Side-chain changes in a nanobody designed against Capnocytophaga RecA

The target was a Capnocytophaga protein annotated as recombinase RecA, and the sequence used may cover just one domain.

Target sequence: MSFTTQQRKELTALKGIGDVFVTRLEQMGLDSVDKLAEASVDFILSAGAAITKSTCYKNSPQARKAAEEAIYWATEKLKKENVT

Starting nanobody (VHH): QVQLQESGGGLVQPGGSLRLSCAASGFTFSSYNMSWVRQAPGEGREWVSTILMGGDIAYYADSVEGRFTIARDNVKNTLYLLMDSLKSDDTAVYYCARAGFSLDPESYKYWGQGTQVTVSS

Co-folded model of the target and the binder:
């Protein structure tokens, strides 16, 4: 599974989120809007640190902000899909 | 129905080793992250380790880093925990859980019944 081309485009337009970050989300299993909306920031940071083999990643304000933005994007996408 | 069943626990001397197994059924095992969580008598649940669905990426609580290894076999739908250099503080019931996307055991919805590990001289 992976994000659609349009979803990937929307994600990479967010502040602090590039194509590498989206690929990293997919490596964590966060490969759909539903899953991303349910993730915690701490999971993304911890799994990201393991993927990048970098303890500095966990403590990065930039990585935390990117995770927060991605989760918010997914949450808002679900709200729009669930509105009658 | 999601089912998780642990095995491999037992009584072991300090410094010893054990391998725990968790048989999974009722879901697409390879599509989910998996965790081990332990609970000592009278204590809260403590996250031990998580392995990502691909099986290549794993991470551990500081208390077990370097001594425990989490692994999975996505063909056999089995999760493993290899425990080396066991200490009395490792005595607990060990649970297999479907991790979702959180490190907080309170967020996990699907658990096994647990297997007892006792480290005693």
């Amino acid at each position: 599974m992976s994000f659609t081309t349009q979803q990937r485009k929307e994600l990479t337009a967010l502040k602090g989120i590039g194509d590498v970050f989206v690929t990293r989300l997919e490596q964590m299993g966060l490969d759909s809007v539903d899953k991303l909306a349910e993730a915690s920031v701490d999971f993304i940071l911890s799994a990201g640190a393991a993927i990048t083999k970098s303890t500095c990643y966990k403590n990065s304000p930039q990585a935390r902000k990117a995770a927060e933005e991605a989760i918010y994007w997914a949450t808002e996408k679900l709200k729009k899909e669930n509105v009658t | 129905q999601v089912q998780l069943q642990e095995s491999g626990g037992g009584l072991v001397q300090p410094g010893g080793s054990l391998r725990l197994s968790c048989a999974a059924s009722g879901f697409t095992f390879s599509s989910y992250n998996m965790s081990w969580v332990r609970q000592a008598p009278g204590e809260g649940r403590e996250w031990v380790s998580t392995i990502l669905m691909g099986g290549d990426i794993a991470y551990y609580a500081d208390s077990v880093e370097g001594r425990f290894t989490i692994a999975r076999d996505n063909v056999k739908n089995t999760l493993y925990l290899l425990m080396d250099s066991l200490k009395s503080d490792d005595t607990a019931v060990y649970y297999c859980a479907r991790a979702g996307f959180s490190l907080d055991p309170e967020s996990y919805k699907y658990w096994g019944q647990g297997t007892q590990v006792t480290v005693s001289s």

The site lay between Glu26 and Ile51 of the target. Helices supplied nonpolar residues such as Met28, Phe43, Ala47 and Ile51 and charged ones such as Lys35, Glu38 and Asp42, while Gly29 through Asp31, Ala39 and Ser40 sat in loops. Residues are numbered sequentially along each chain, not by an antibody scheme. All structures and binding outcomes here were computed, and none was measured in the lab. Each variant was built on, and compared with, the best design up to that point, called the reference.

With Leu52 to Phe in the binder's CDR2, predicted binding improved. Leucine had rested against target Phe43, Ala47 and Ile51. The ring kept Ala47 and Ile51 and exchanged Phe43 for Met28, perhaps filling this nonpolar patch more fully. Elsewhere, binder Phe101 reached target Glu38, while binder Tyr59 left Ser46 and Ala47. This variant became the reference.

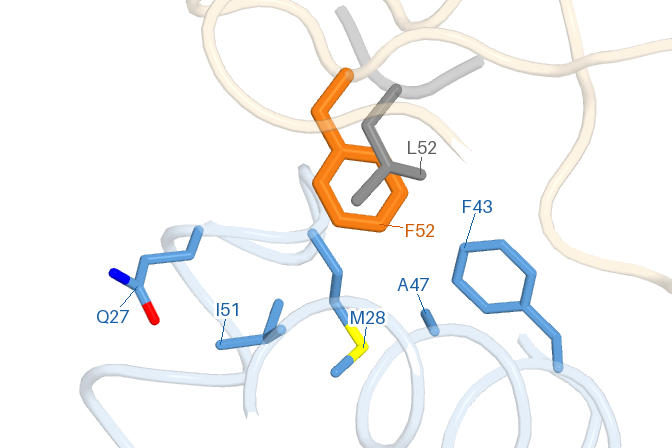
Binder Leu52 to Phe, with the old side chain gray, the new one orange, and target Gln27, Met28, Phe43, Ala47 and Ile51 blue. Only one of the repeated predictions is pictured each time, with dashes for its possible hydrogen bonds; the discussion ignores those that don't recur across predictions.

The binder bearing Asn33 to Phe in CDR1 was predicted to stick far worse than the reference. Asparagine had formed a hydrogen bond to the backbone of target Met28, which a phenyl ring cannot do. The variant could not be placed reliably on the target, so its contacts were unknown.

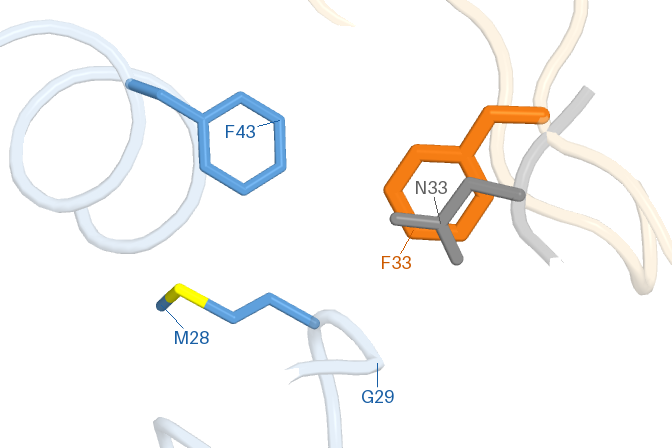
Binder Asn33 to Phe, with target Met28, Gly29 and Phe43.

After Gly100 to Leu in CDR3, the binder was expected to bind much more loosely. Glycine had only grazed target Phe43, and the variant gave no dependable complex. The loop may lack room for a large side chain, though the contacts did not establish this.

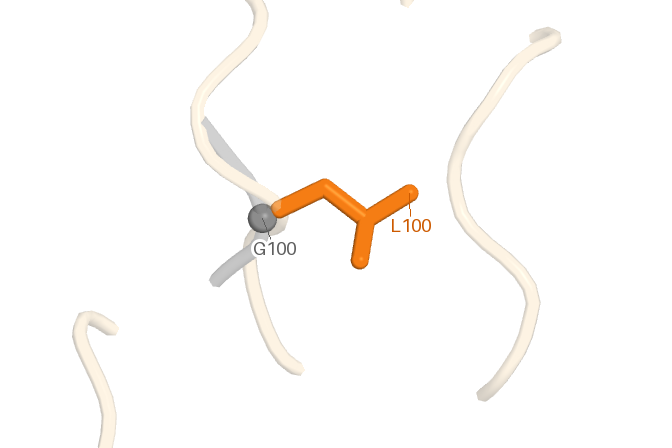
Binder Gly100 to Leu, with no target residue near enough to draw.

For Asn33 to Val in the binder, the computed verdict was much weaker binding. Again no trustworthy arrangement emerged. Valine is near asparagine in size but cannot replace its hydrogen bond to target Met28, suggesting that polarity mattered here as well as fit.

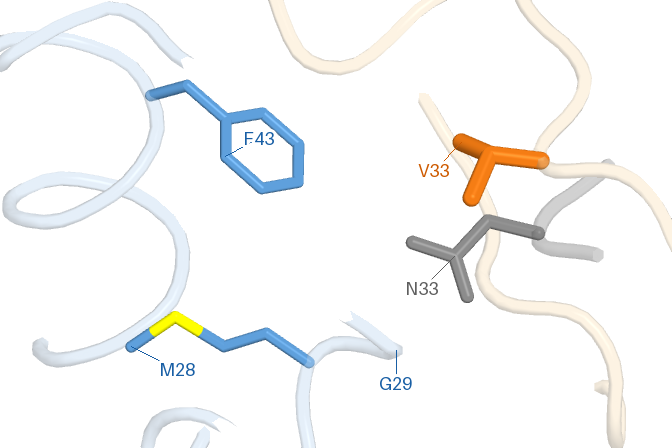
Binder Asn33 to Val, beside target Met28, Gly29 and Phe43.

The binder carrying Met53 to His in CDR2 was modelled as holding the target better than the reference. Histidine kept methionine's contact with target Gly29 and added a hydrogen bond to the backbone of Glu26. A ring with polar nitrogens plausibly suited this accessible backbone better than a flexible, largely nonpolar chain. Binder Phe52 also gained target Gln27, while binder Phe101 lost Glu38. His53 was carried forward with Phe52.

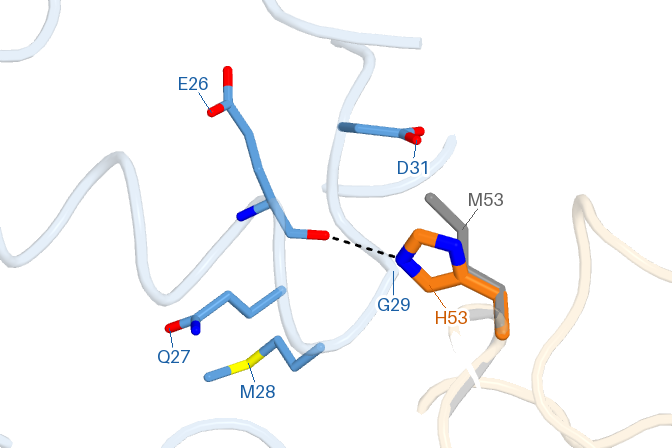
Binder Met53 to His, with target Glu26, Gln27, Met28, Gly29 and Asp31.

After Phe101 to Val in CDR3, the binder's predicted hold was far looser. Phenylalanine had spanned target Gly29, Leu30, Lys35, Ala39 and Phe43, with a hydrogen bond between its backbone and that of Ser40. Valine touched only Leu30, Glu38 and Ala39. The Ser40 bond disappeared, as did a backbone hydrogen bond that binder Ser31 made to target Lys35 in the reference. The large ring probably helped seat the loop.

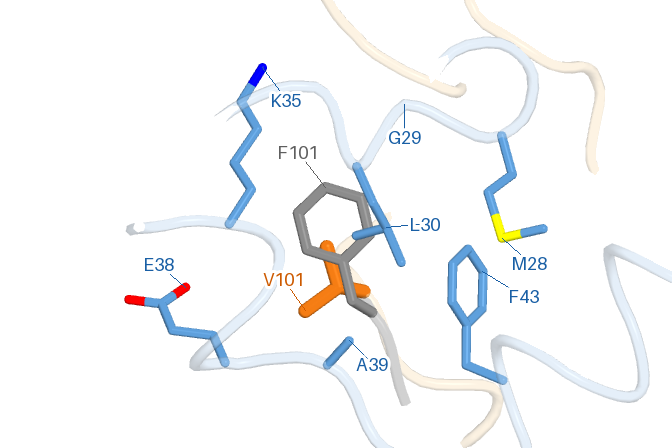
Binder Phe101 to Val, with target residues including Gly29, Leu30, Lys35, Glu38, Ala39 and Phe43.

With Asn33 to Leu in the binder, predicted binding worsened sharply. Leucine leaned on target Phe43 instead of bonding to Met28, and the hydrogen bonds from binder Ser31 and His53 were also lost. Binder Tyr59 picked up target Phe43, Ser46 and Ala47, but that packing apparently could not replace the polar contacts.

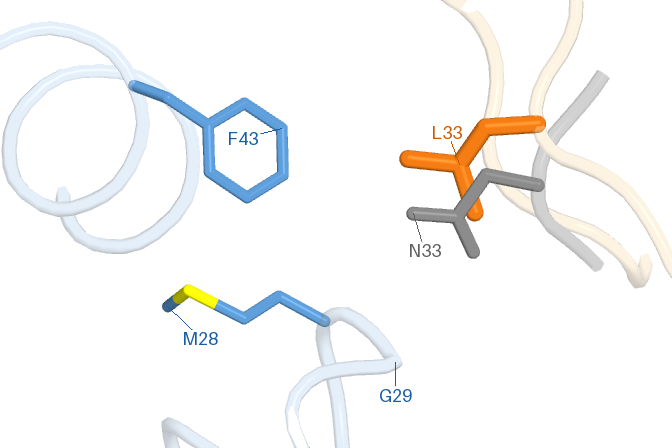
Binder Asn33 to Leu, near target Met28, Gly29 and Phe43.

The binder bearing both His53 to Phe in CDR2 and Ser102 to Tyr in CDR3 was predicted to stick far worse than the reference. Its position on the target was too uncertain to read. Phenylalanine cannot make histidine's bond to target Glu26, and tyrosine added bulk where serine had merely brushed target Ser40 and Phe43. Either change, or both, could have been responsible.

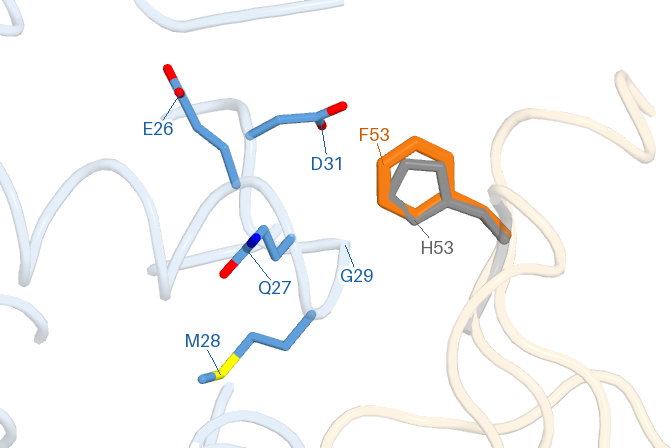
Binder His53 to Phe, with target Glu26, Gln27, Met28, Gly29 and Asp31.

After Phe52 to Ile, the binder was expected to bind much more weakly. The ring had covered target Gln27, Met28, Ala47 and Ile51, whereas isoleucine met Met28 and Phe43. Binder Ser31, Asn33 and His53 all lost their hydrogen bonds to the target, and binder Tyr59 settled against Phe43, Ser46 and Ala47. Such widespread effects suggested that the binder had shifted on the site.

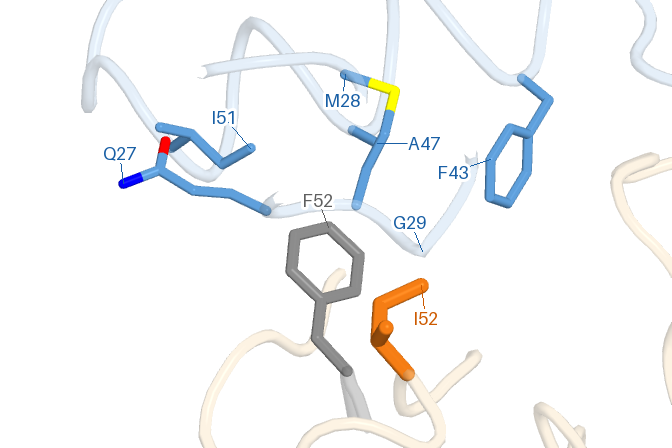
Binder Phe52 to Ile, with target Gln27, Met28, Gly29, Phe43, Ala47 and Ile51.

For Phe52 to Val in the binder, the computed verdict was a large loss of binding. Valine retained only target Met28, and the same hydrogen bonds vanished. New contacts from binder Ile57 to target Gln27, and from binder Tyr59 to target Phe43 and Ser46, did not compensate. These smaller, branched side chains seemed unable to bridge Met28 and Ile51.

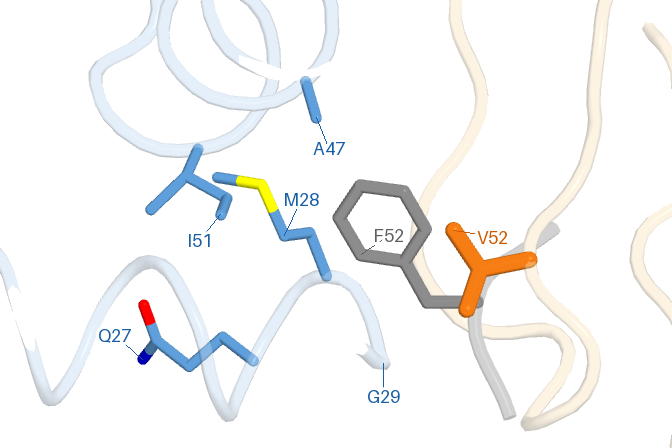
Binder Phe52 to Val, with target Gln27, Met28, Gly29, Ala47 and Ile51.

The binder carrying Ile57 to Pro in CDR2 was modelled as sticking less well than the reference. Both residues lay against target Ala50 and Ile51, so the contacts did not explain the decline. Proline's constrained backbone and missing amide hydrogen may have disturbed CDR2.

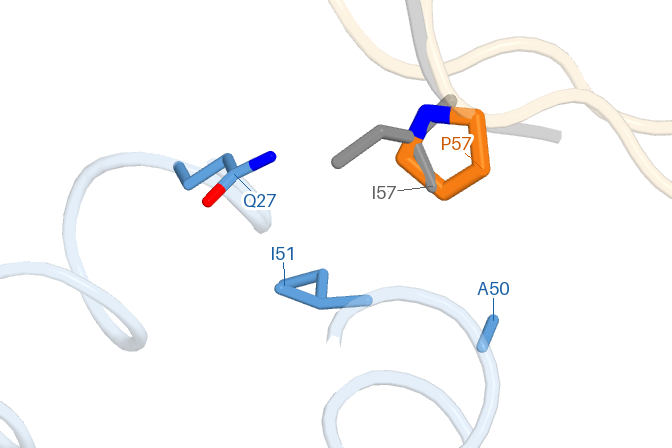
Binder Ile57 to Pro, beside target Gln27, Ala50 and Ile51.

After Leu103 to Ser in CDR3, the binder was predicted to bind about as before. Leucine had touched target Asp42 and Phe43, and serine kept only Asp42, implying that reaching Phe43 from here added little. The reference retained leucine.

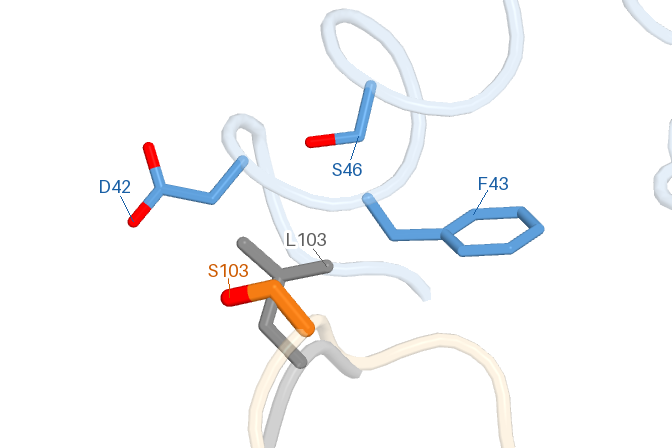
Binder Leu103 to Ser, with target Asp42, Phe43 and Ser46.

With Phe52 to Tyr in the binder, predicted binding fell steeply, and no reliable complex was obtained. Tyrosine adds only a hydroxyl, which may have been crowded or left without a polar partner where phenylalanine had met target Met28, Ala47 and Ile51.

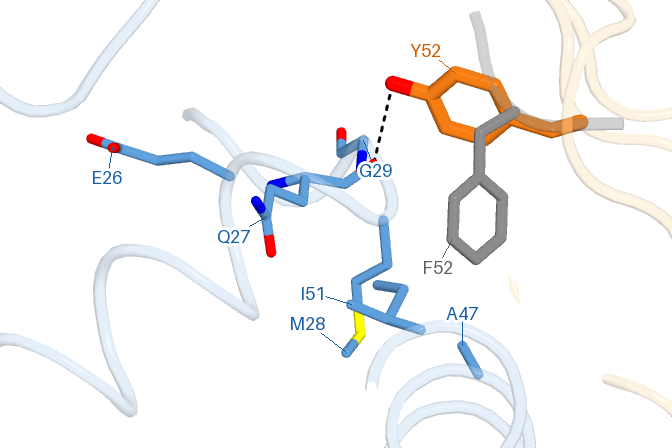
Binder Phe52 to Tyr, with target Glu26, Gln27, Met28, Gly29, Ala47 and Ile51.

The binder bearing Phe101 to Tyr and Leu103 to Ile, both in CDR3, was expected to stick better than the reference. Tyr101 gave up target Gly29 and gained Glu38, keeping Leu30, Lys35, Ala39, Phe43 and the backbone bond with Ser40. Ile103 stayed on target Asp42 but left Phe43. A ring with a polar tip may suit the charged surroundings of Lys35 and Glu38, although neither change was tested alone. Both entered the reference.

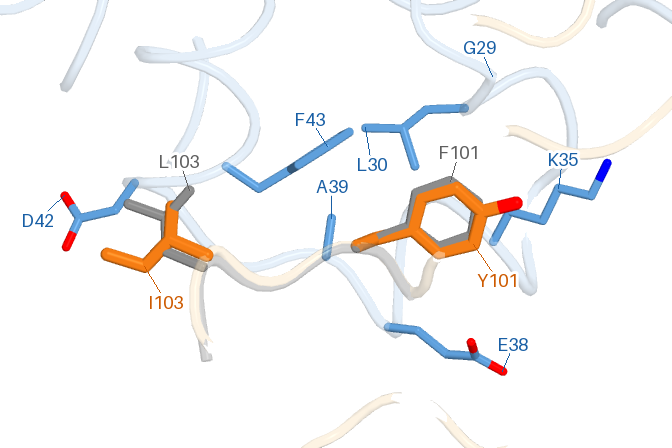
Binder Phe101 to Tyr and Leu103 to Ile, with target Gly29, Leu30, Lys35, Glu38, Ala39, Asp42 and Phe43.

After Gly100 to Ser, the binder's computed hold was essentially unchanged. Serine, like glycine, only skimmed target Phe43. Together with the leucine result, this suggested room for a small side chain but not a bulky one. Glycine was retained.

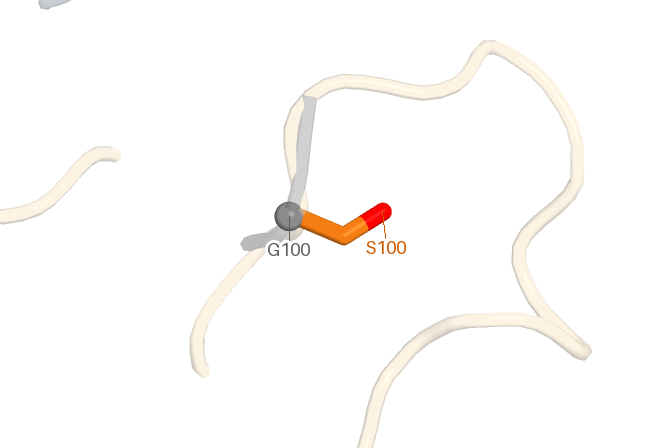
Binder Gly100 to Ser, with no target residue close enough to show.

For Ser31 to Thr in CDR1 together with Tyr101 to Phe in CDR3, the predicted verdict was far weaker binding. Binder Thr31 preserved the backbone hydrogen bond to target Lys35, while binder Phe101 traded target Glu38 for Gly29 and kept its other contacts. These modest differences did not explain so large a drop. It was consistent with a preference for tyrosine, but threonine could also have contributed, and neither change was kept.

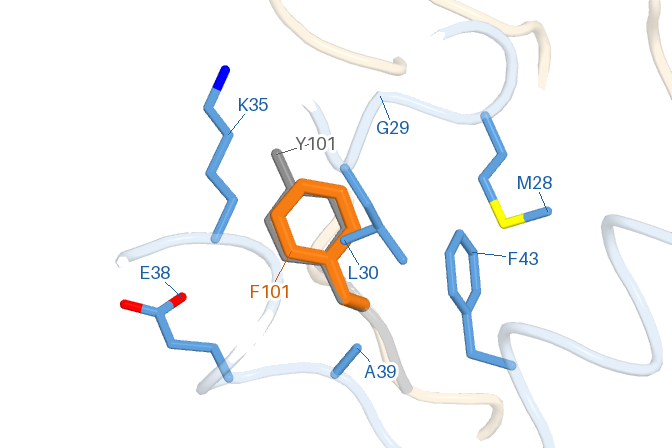
Binder Tyr101 to Phe, with target residues including Gly29, Leu30, Lys35, Glu38, Ala39 and Phe43.

The best design combined Leu52 to Phe, Met53 to His, Phe101 to Tyr and Leu103 to Ile. It was predicted to bind far better than the start, and its interface was modelled with confidence.

Best design: QVQLQESGGGLVQPGGSLRLSCAASGFTFSSYNMSWVRQAPGEGREWVSTIFHGGDIAYYADSVEGRFTIARDNVKNTLYLLMDSLKSDDTAVYYCARAGYSIDPESYKYWGQGTQVTVSS

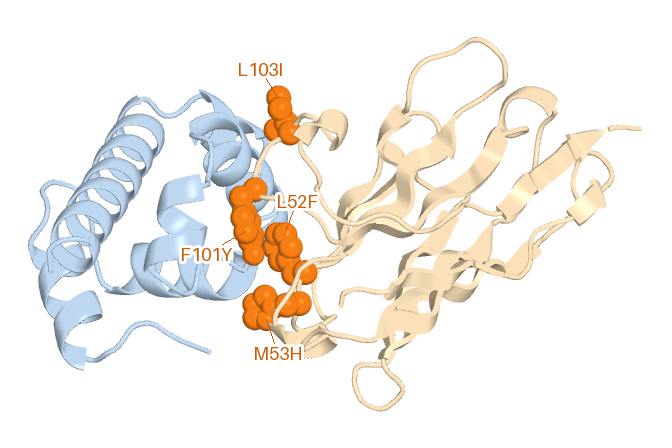
The whole final complex, with the target pale blue, the binder pale orange and side chains that differ from the start as orange spheres.

Overall, the predictions favored aromatic anchors at binder positions 52 and 101, supported by hydrogen bonds to the target backbone. Position 52 did best with phenylalanine across target Gln27, Met28, Ala47 and Ile51. Position 101 called for a large ring among target Leu30, Lys35, Ala39 and Phe43, probably tyrosine, though that preference rested on paired changes. Binder Asn33 and His53 supplied the polar side chains, bonding in the best design to the backbone of Met28 and of Glu26 and Gln27 respectively. Around them, binder Ser31 and Tyr32 met target Lys35, and binder Ile57 and Tyr59 met target Ala50.

Binder position 103 appeared tolerant, while position 100 accepted the small glycine and serine. The predictions argued against nonpolar residues at 33, aliphatic residues or tyrosine at 52, proline at 57, bulk at 100 and a short side chain such as valine at 101.